A nanobody against an Mth938-like domain-containing protein

The surface this binder covers is a patch of short helical stretches and loops, where small and nonpolar side chains lie among charged ones. It belongs to an Mth938-like domain-containing protein from Hyphomicrobiales, and the binder is a nanobody. Nothing here rests on a binding measurement: every structure and every outcome is computed.

Target sequence: MSHRGSILALPSGIRAITLDNITDIDAALIDLALAEPAGLDILIIGSGAQLTPISLTHKNKLKAAGVGCETMATGAAVRTYNLLTDEGRRAGALLIAVA

Starting nanobody: EVQLVESGGGLVQPGGSLRLSCAASGGTLSSYTVGWFRQAPGKEREFVAAIDLSDGSTAYADSVKGRFTISADNSKNTAYLQMNSLKPEDTAVYYCAKRGQYTPLDWGQGTLVTVSS

Residues are numbered sequentially along each chain, not by an antibody scheme. The nanobody meets the target with its three variable loops, CDR1 to CDR3, and part of its framework. Each step mutates the working design, meaning the best nanobody so far, and is judged against it.

Step 1. Would a variant with R to Y at position 99 bind more weakly than the working design, or more strongly? Prediction: far more weakly. In CDR3, R99 forms a salt bridge with the target's D41 and a hydrogen bond to the backbone of its L40, despite the like charge of target R90 nearby. Tyrosine cannot form that salt bridge, and the variant has no reliable pose. R99 stays.

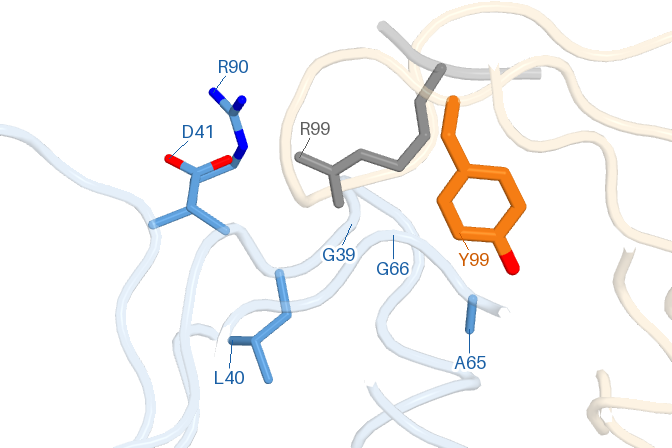
R to Y at position 99, laid onto the earlier pose near target L40, D41 and R90, with the old side chain gray, the new one orange and target residues blue. Dashes in these pictures mark polar contacts in a single prediction; the text goes by what most predictions agree on, which may be fewer bonds.

Step 2. Which way does affinity move with T to L at position 33 and R to K at position 99? Prediction: sharply downward. T33, in CDR1, rests against the target's A65 and G66. Leucine is bulkier, while lysine keeps the charge of R99 but lacks its broad hydrogen-bonding head. No dependable pose emerges, and either mutation could be responsible.

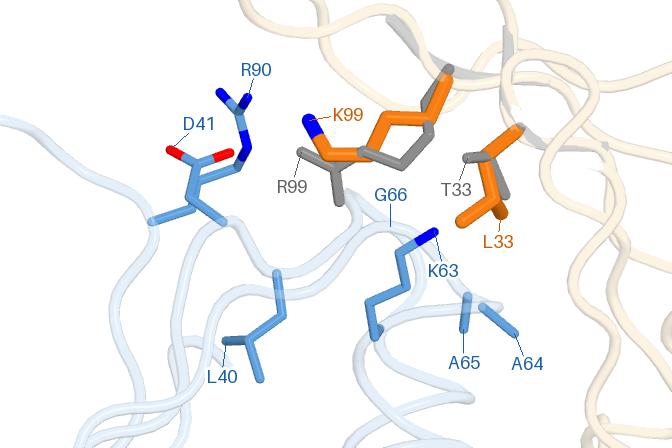
T to L at position 33 and R to K at position 99, laid onto the earlier pose near target D41, A65 and G66.

Step 3. Were the binder to carry S to P at position 57 and L to I at position 105, how would it fare? Prediction: likely worse than the working design. S57, in CDR2, hydrogen bonds to target K63. L105, in CDR3, lies against target A38 and G39 and pairs its backbone with that of A38. Proline constrains a loop and isoleucine branches close to the backbone, but with the pose uncertain, we cannot separate their effects.

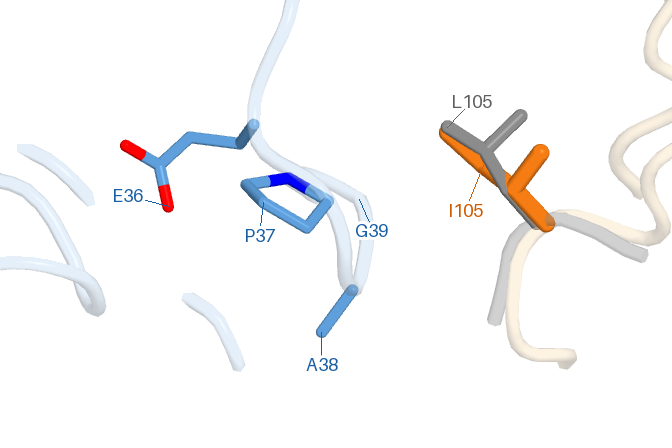
L to I at position 105, beside target P37, A38 and G39.

Step 4. Say we put in R to H at position 99: gain, loss, or no real change in binding? Prediction: a large loss. Histidine is shorter than arginine and mostly uncharged at neutral pH, so it probably cannot replace the links to target D41 and L40. The variant cannot be placed with confidence.

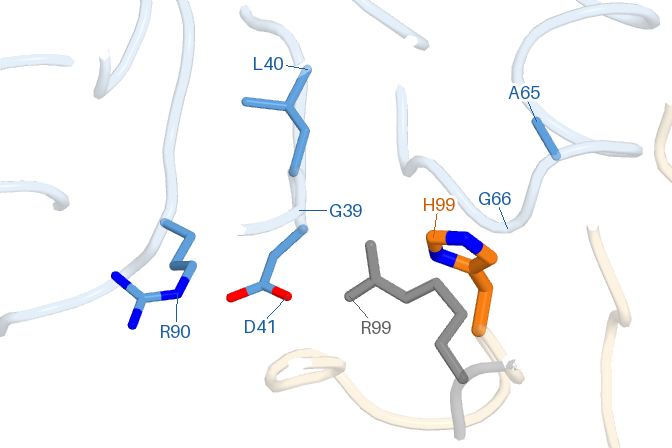
R to H at position 99, near target L40, D41 and R90.

Step 5. What verdict would you give P to I at position 104? Prediction: unfavourable; binding goes down. P104, in CDR3, leans on the target's R90. Isoleucine is also nonpolar but lacks the ring that restrains the backbone, so proline may be holding the loop in shape. There is no trustworthy pose to check this against.

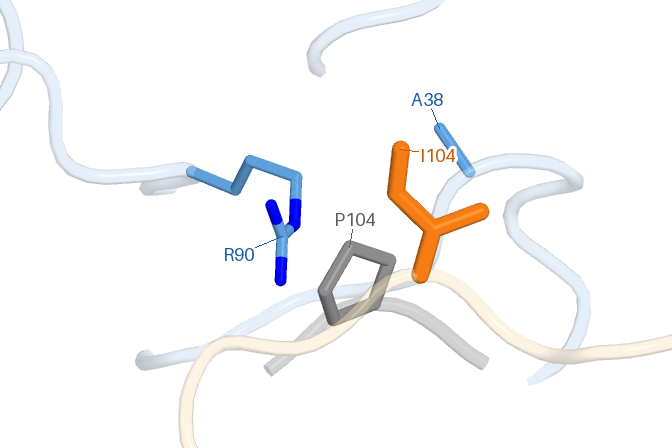
P to I at position 104, with target A38 and R90.

Step 6. How would you rate T to N at position 103: helps, hurts, or neutral? Prediction: it hurts. T103, in CDR3, hydrogen bonds to target R90 through its backbone, which asparagine could in principle do too. The variant's pose is unresolved, and the old contact alone does not explain the decline.

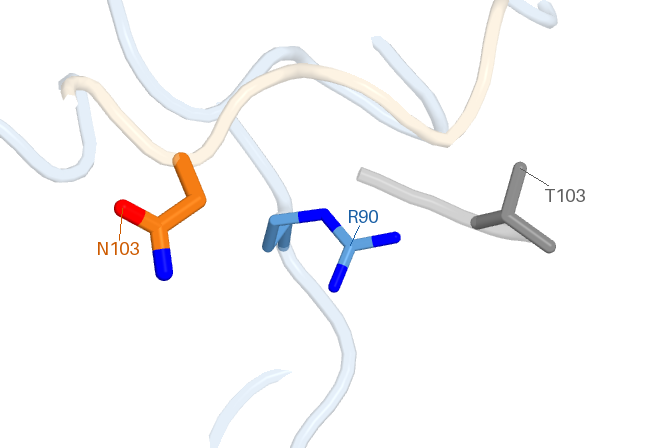
T to N at position 103, laid onto the earlier pose beside target R90.

Step 7. Would R to A at position 99 make binding weaker or stronger? Prediction: much weaker. Alanine removes any repulsion from target R90, but also the reach to D41 and L40, and no convincing pose remains. Arginine's attractions appear to outweigh the cost of its positive neighbour.

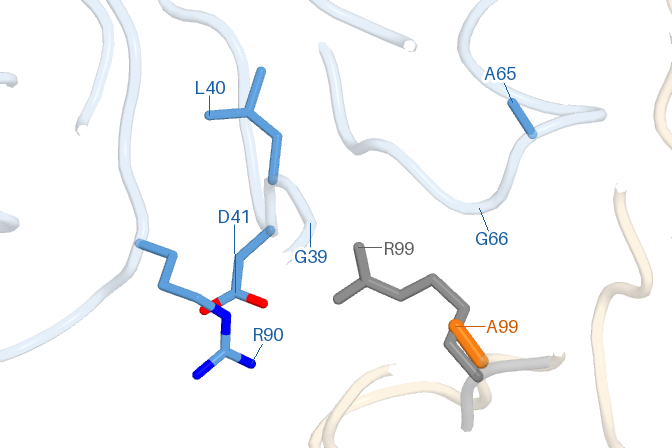
R to A at position 99, laid onto the earlier pose near target L40, D41 and R90.

Step 8. In which direction does P to Q at position 104 take affinity? Prediction: downward. A flexible, polar side chain replaces the ring that sits against target R90, and the pose becomes doubtful. Polar and nonpolar replacements both fall short, which points to proline's own shape.

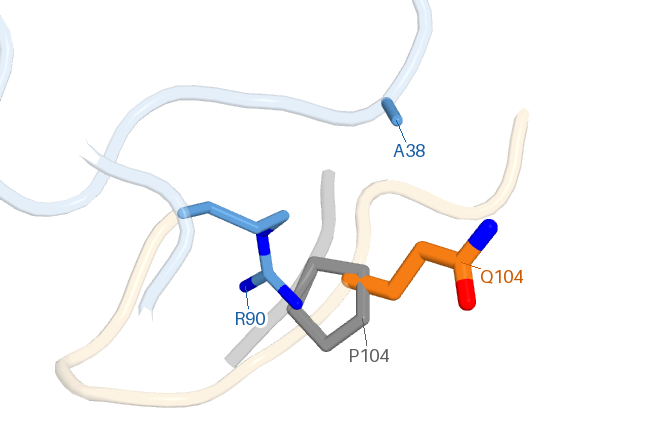
P to Q at position 104, with target A38 and R90.

Step 9. How would a binder carrying A to D at position 50 compare with the working design? Prediction: likely far worse. A50, in CDR2, touches the target's A65, a meeting of small nonpolar groups. Aspartate would probably crowd the spot and bury a charge, although the model offers no firm pose to show it.

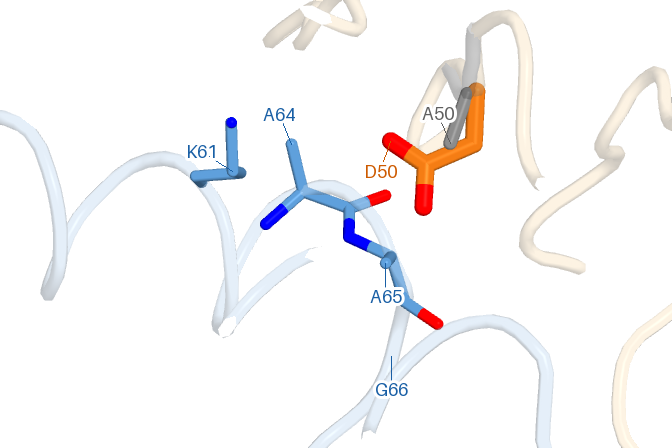
A to D at position 50, laid onto the earlier pose near target K61, A64 and A65.

Step 10. Suppose we introduce Y to N at position 102: gain, loss, or no real change? Prediction: a gain. Y102, in CDR3, lies against target D41 and hydrogen bonds through its backbone to target R90. Asparagine gives up the D41 contact, keeps the backbone bond and adds a hydrogen bond to target R89. A compact amide plausibly suits this charged corner better than an aromatic ring. The working design now carries N102.

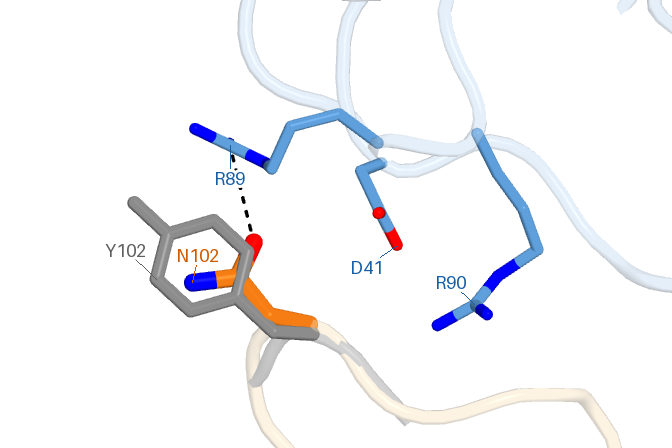
Y to N at position 102, among target D41, R89 and R90.

Step 11. What is your verdict on T to Q at position 58 together with R to S at position 99? Prediction: strongly unfavourable. T58, in CDR2, only grazes target A64, whereas R99 engages D41 and L40, which serine is probably too short to reach. No credible pose is found. Earlier steps cast suspicion on the loss of arginine, but Q58 is never tested alone.

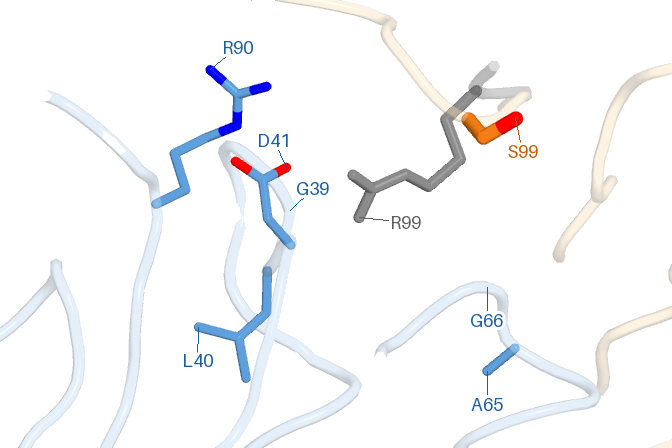
R to S at position 99, laid onto the earlier pose near target L40, D41 and R90.

Step 12. Does P to E at position 104 with L to M at position 105 help, hurt, or do neither? Prediction: it hurts badly. Glutamate might seem a natural partner for target R90, but it costs the proline ring, while methionine puts a more flexible chain against target A38 and G39. The pose is unreliable, and blame cannot be divided between the mutations.

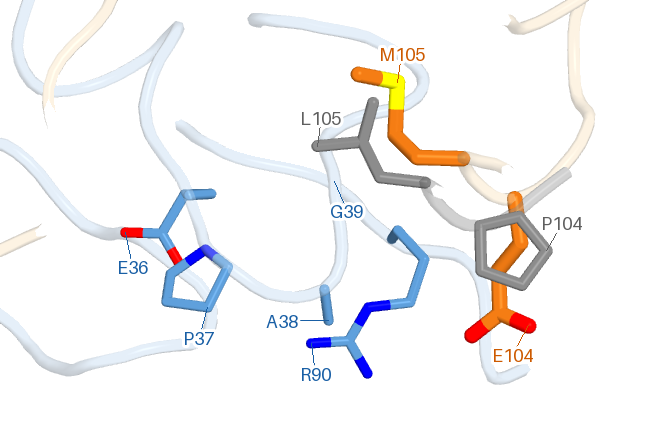
P to E at position 104 and L to M at position 105, near target A38, G39 and R90.

Step 13. Would the variant with L to Y at position 105 bind more weakly or more strongly? Prediction: more strongly. Tyrosine keeps leucine's backbone bond to target A38 and its packing against A38 and G39. The new contacts arise elsewhere: binder R99 now touches target G39, and binder N102 touches target D41. The ring may help seat CDR3 as a whole. Y105 joins the working design.

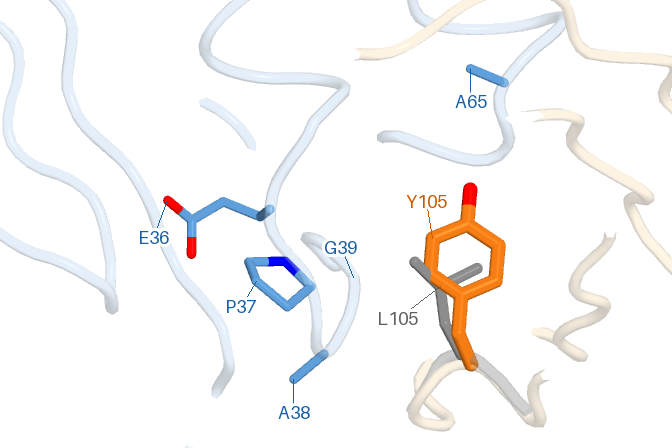
L to Y at position 105, beside target P37, A38 and G39.

Step 14. Where does affinity go with I to V at position 51? Prediction: nowhere much; it stays about level. This CDR2 residue just brushes target A64, before and after, so a slightly smaller side chain has little to lose. The working design keeps I51.

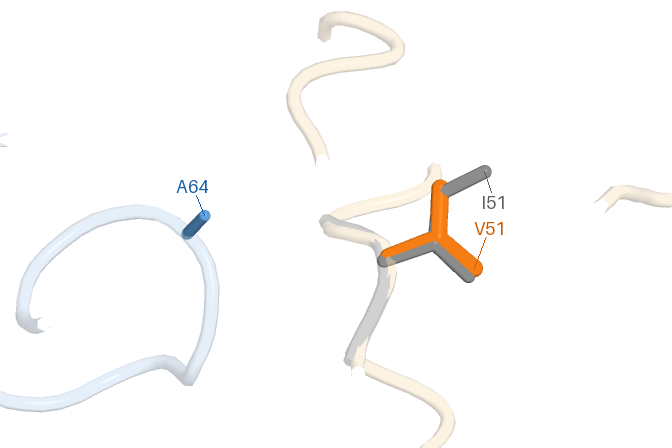
I to V at position 51, near target A64.

Step 15. Were the binder to carry I to E at position 51, how would it do? Prediction: likely on par with the working design. Glutamate also makes only glancing contact with target A64. That even a charge changes so little suggests this side chain contributes little to the interface. I51 again stays.

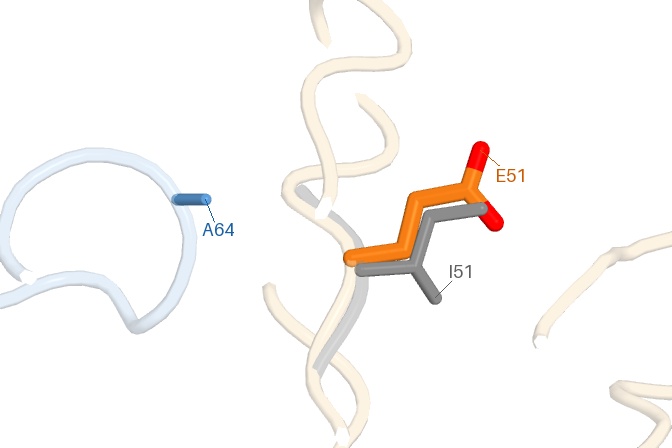
I to E at position 51, near target A64.

Step 16. Say we combine D to M at position 52 with Y to S at position 105: gain, loss, or no real change? Prediction: a heavy loss. D52, in CDR2, forms a salt bridge with target K63 and meets A64 through packing and a backbone hydrogen bond. Methionine removes the charge, while serine removes the ring lying against target A38 and G39. Either could explain the result, and the pose is too uncertain to help.

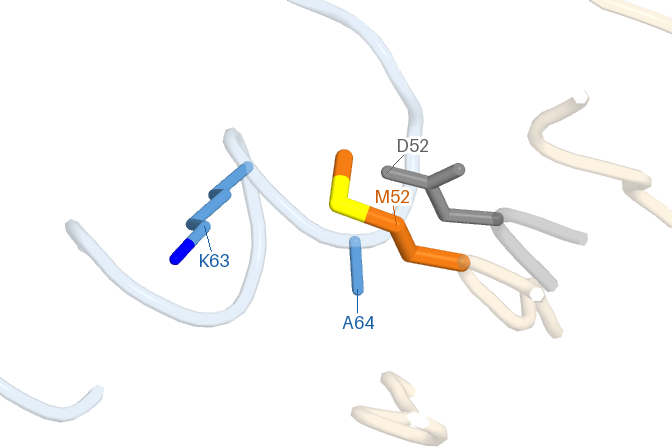
D to M at position 52, beside target K63 and A64.

Step 17. What verdict does T to S at position 33 with I to Y at position 51 deserve? Prediction: very unfavourable; binding falls far. S33 keeps threonine's contact with target A65 and adds a hydrogen bond to the backbone of A64, which Y51, like isoleucine, scarcely touches. Elsewhere, binder F47 trades target A35 for K61, and binder A50 gains contact with A64. Binder D62 loses its backbone bond to target D31, and binder R99 its contact with G39. The nanobody seems to shift to a poorer fit, though we cannot tell which mutation moves it.

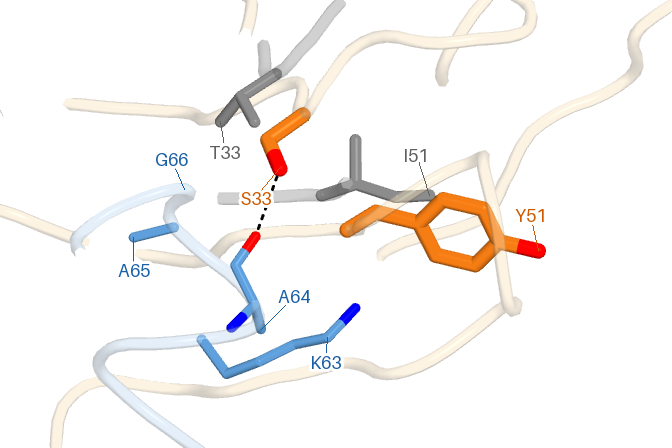
T to S at position 33 and I to Y at position 51, near target A64, A65 and G66.

Step 18. How would you rate T to I at position 33 with S to G at position 57: helps, hurts, or neutral? Prediction: it helps. Threonine touches only target A65 in the working design, whereas isoleucine covers both A65 and G66. Glycine gives up serine's hydrogen bond to target K63 and just skims A64, and binder N102 loses its bond to target R89. Better nonpolar packing or a freer CDR2 may outweigh these losses, but neither mutation is tested alone. Both are carried forward.

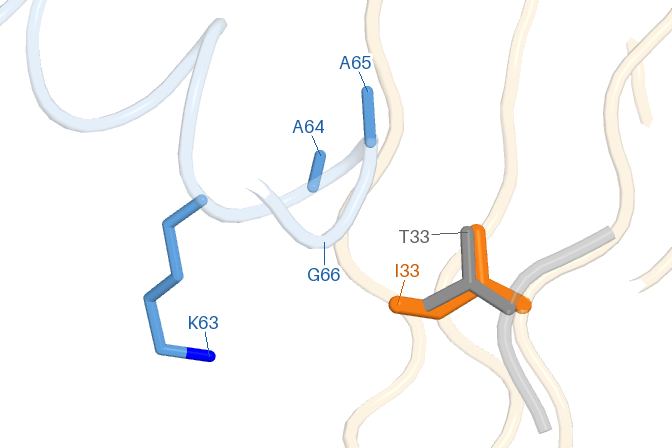
T to I at position 33, beside target A64, A65 and G66.

The best design overall carries I33, G57, N102 and Y105. It is predicted to bind far better than the starting nanobody, and its interface is modelled with confidence.

Final nanobody: EVQLVESGGGLVQPGGSLRLSCAASGGTLSSYIVGWFRQAPGKEREFVAAIDLSDGGTAYADSVKGRFTISADNSKNTAYLQMNSLKPEDTAVYYCAKRGQNTPYDWGQGTLVTVSS

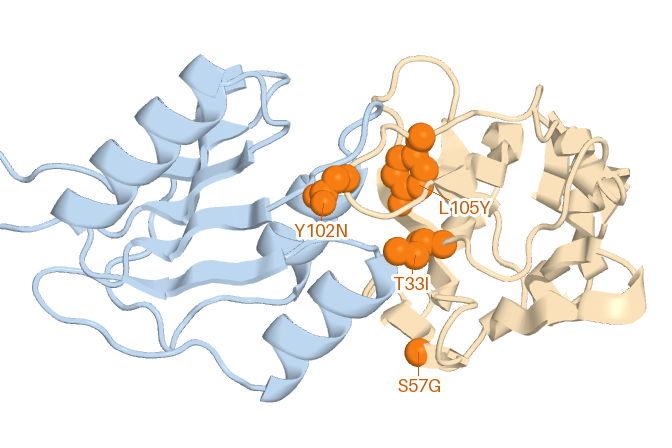
The whole final complex, with the target pale blue, the binder pale orange and the side chains that differ from the start as orange spheres.

What, then, does this target want from a binder? Above all, the predictions favor arginine at position 99, which in the final model pairs with target D41, hydrogen bonds to the backbones of L40 and A65, and touches G39. Every variant lacking it is predicted to bind far more weakly. Around it, they favor a compact polar N102 by target D41 and R90, threonine kept at 103, a rigid P104 against R90, and an aromatic Y105 against G39, its backbone bonded to A38.

Over target A65 and G66, the predictions favor nonpolar side chains: a small A50, and I33, at least in company with G57. Position 51 tolerates valine or glutamate. The final model also pairs binder D55 with target K63 and rests binder D52 on A64, while framework residues F47 and W107 cover target L34, A35 and P37; none of these binder residues is mutated alone.

The predictions argue against replacing R99 or P104 and against putting an acid at position 50. They also caution against judging a design by its hydrogen bonds alone, since a variant can gain one and fall, or give some up and improve.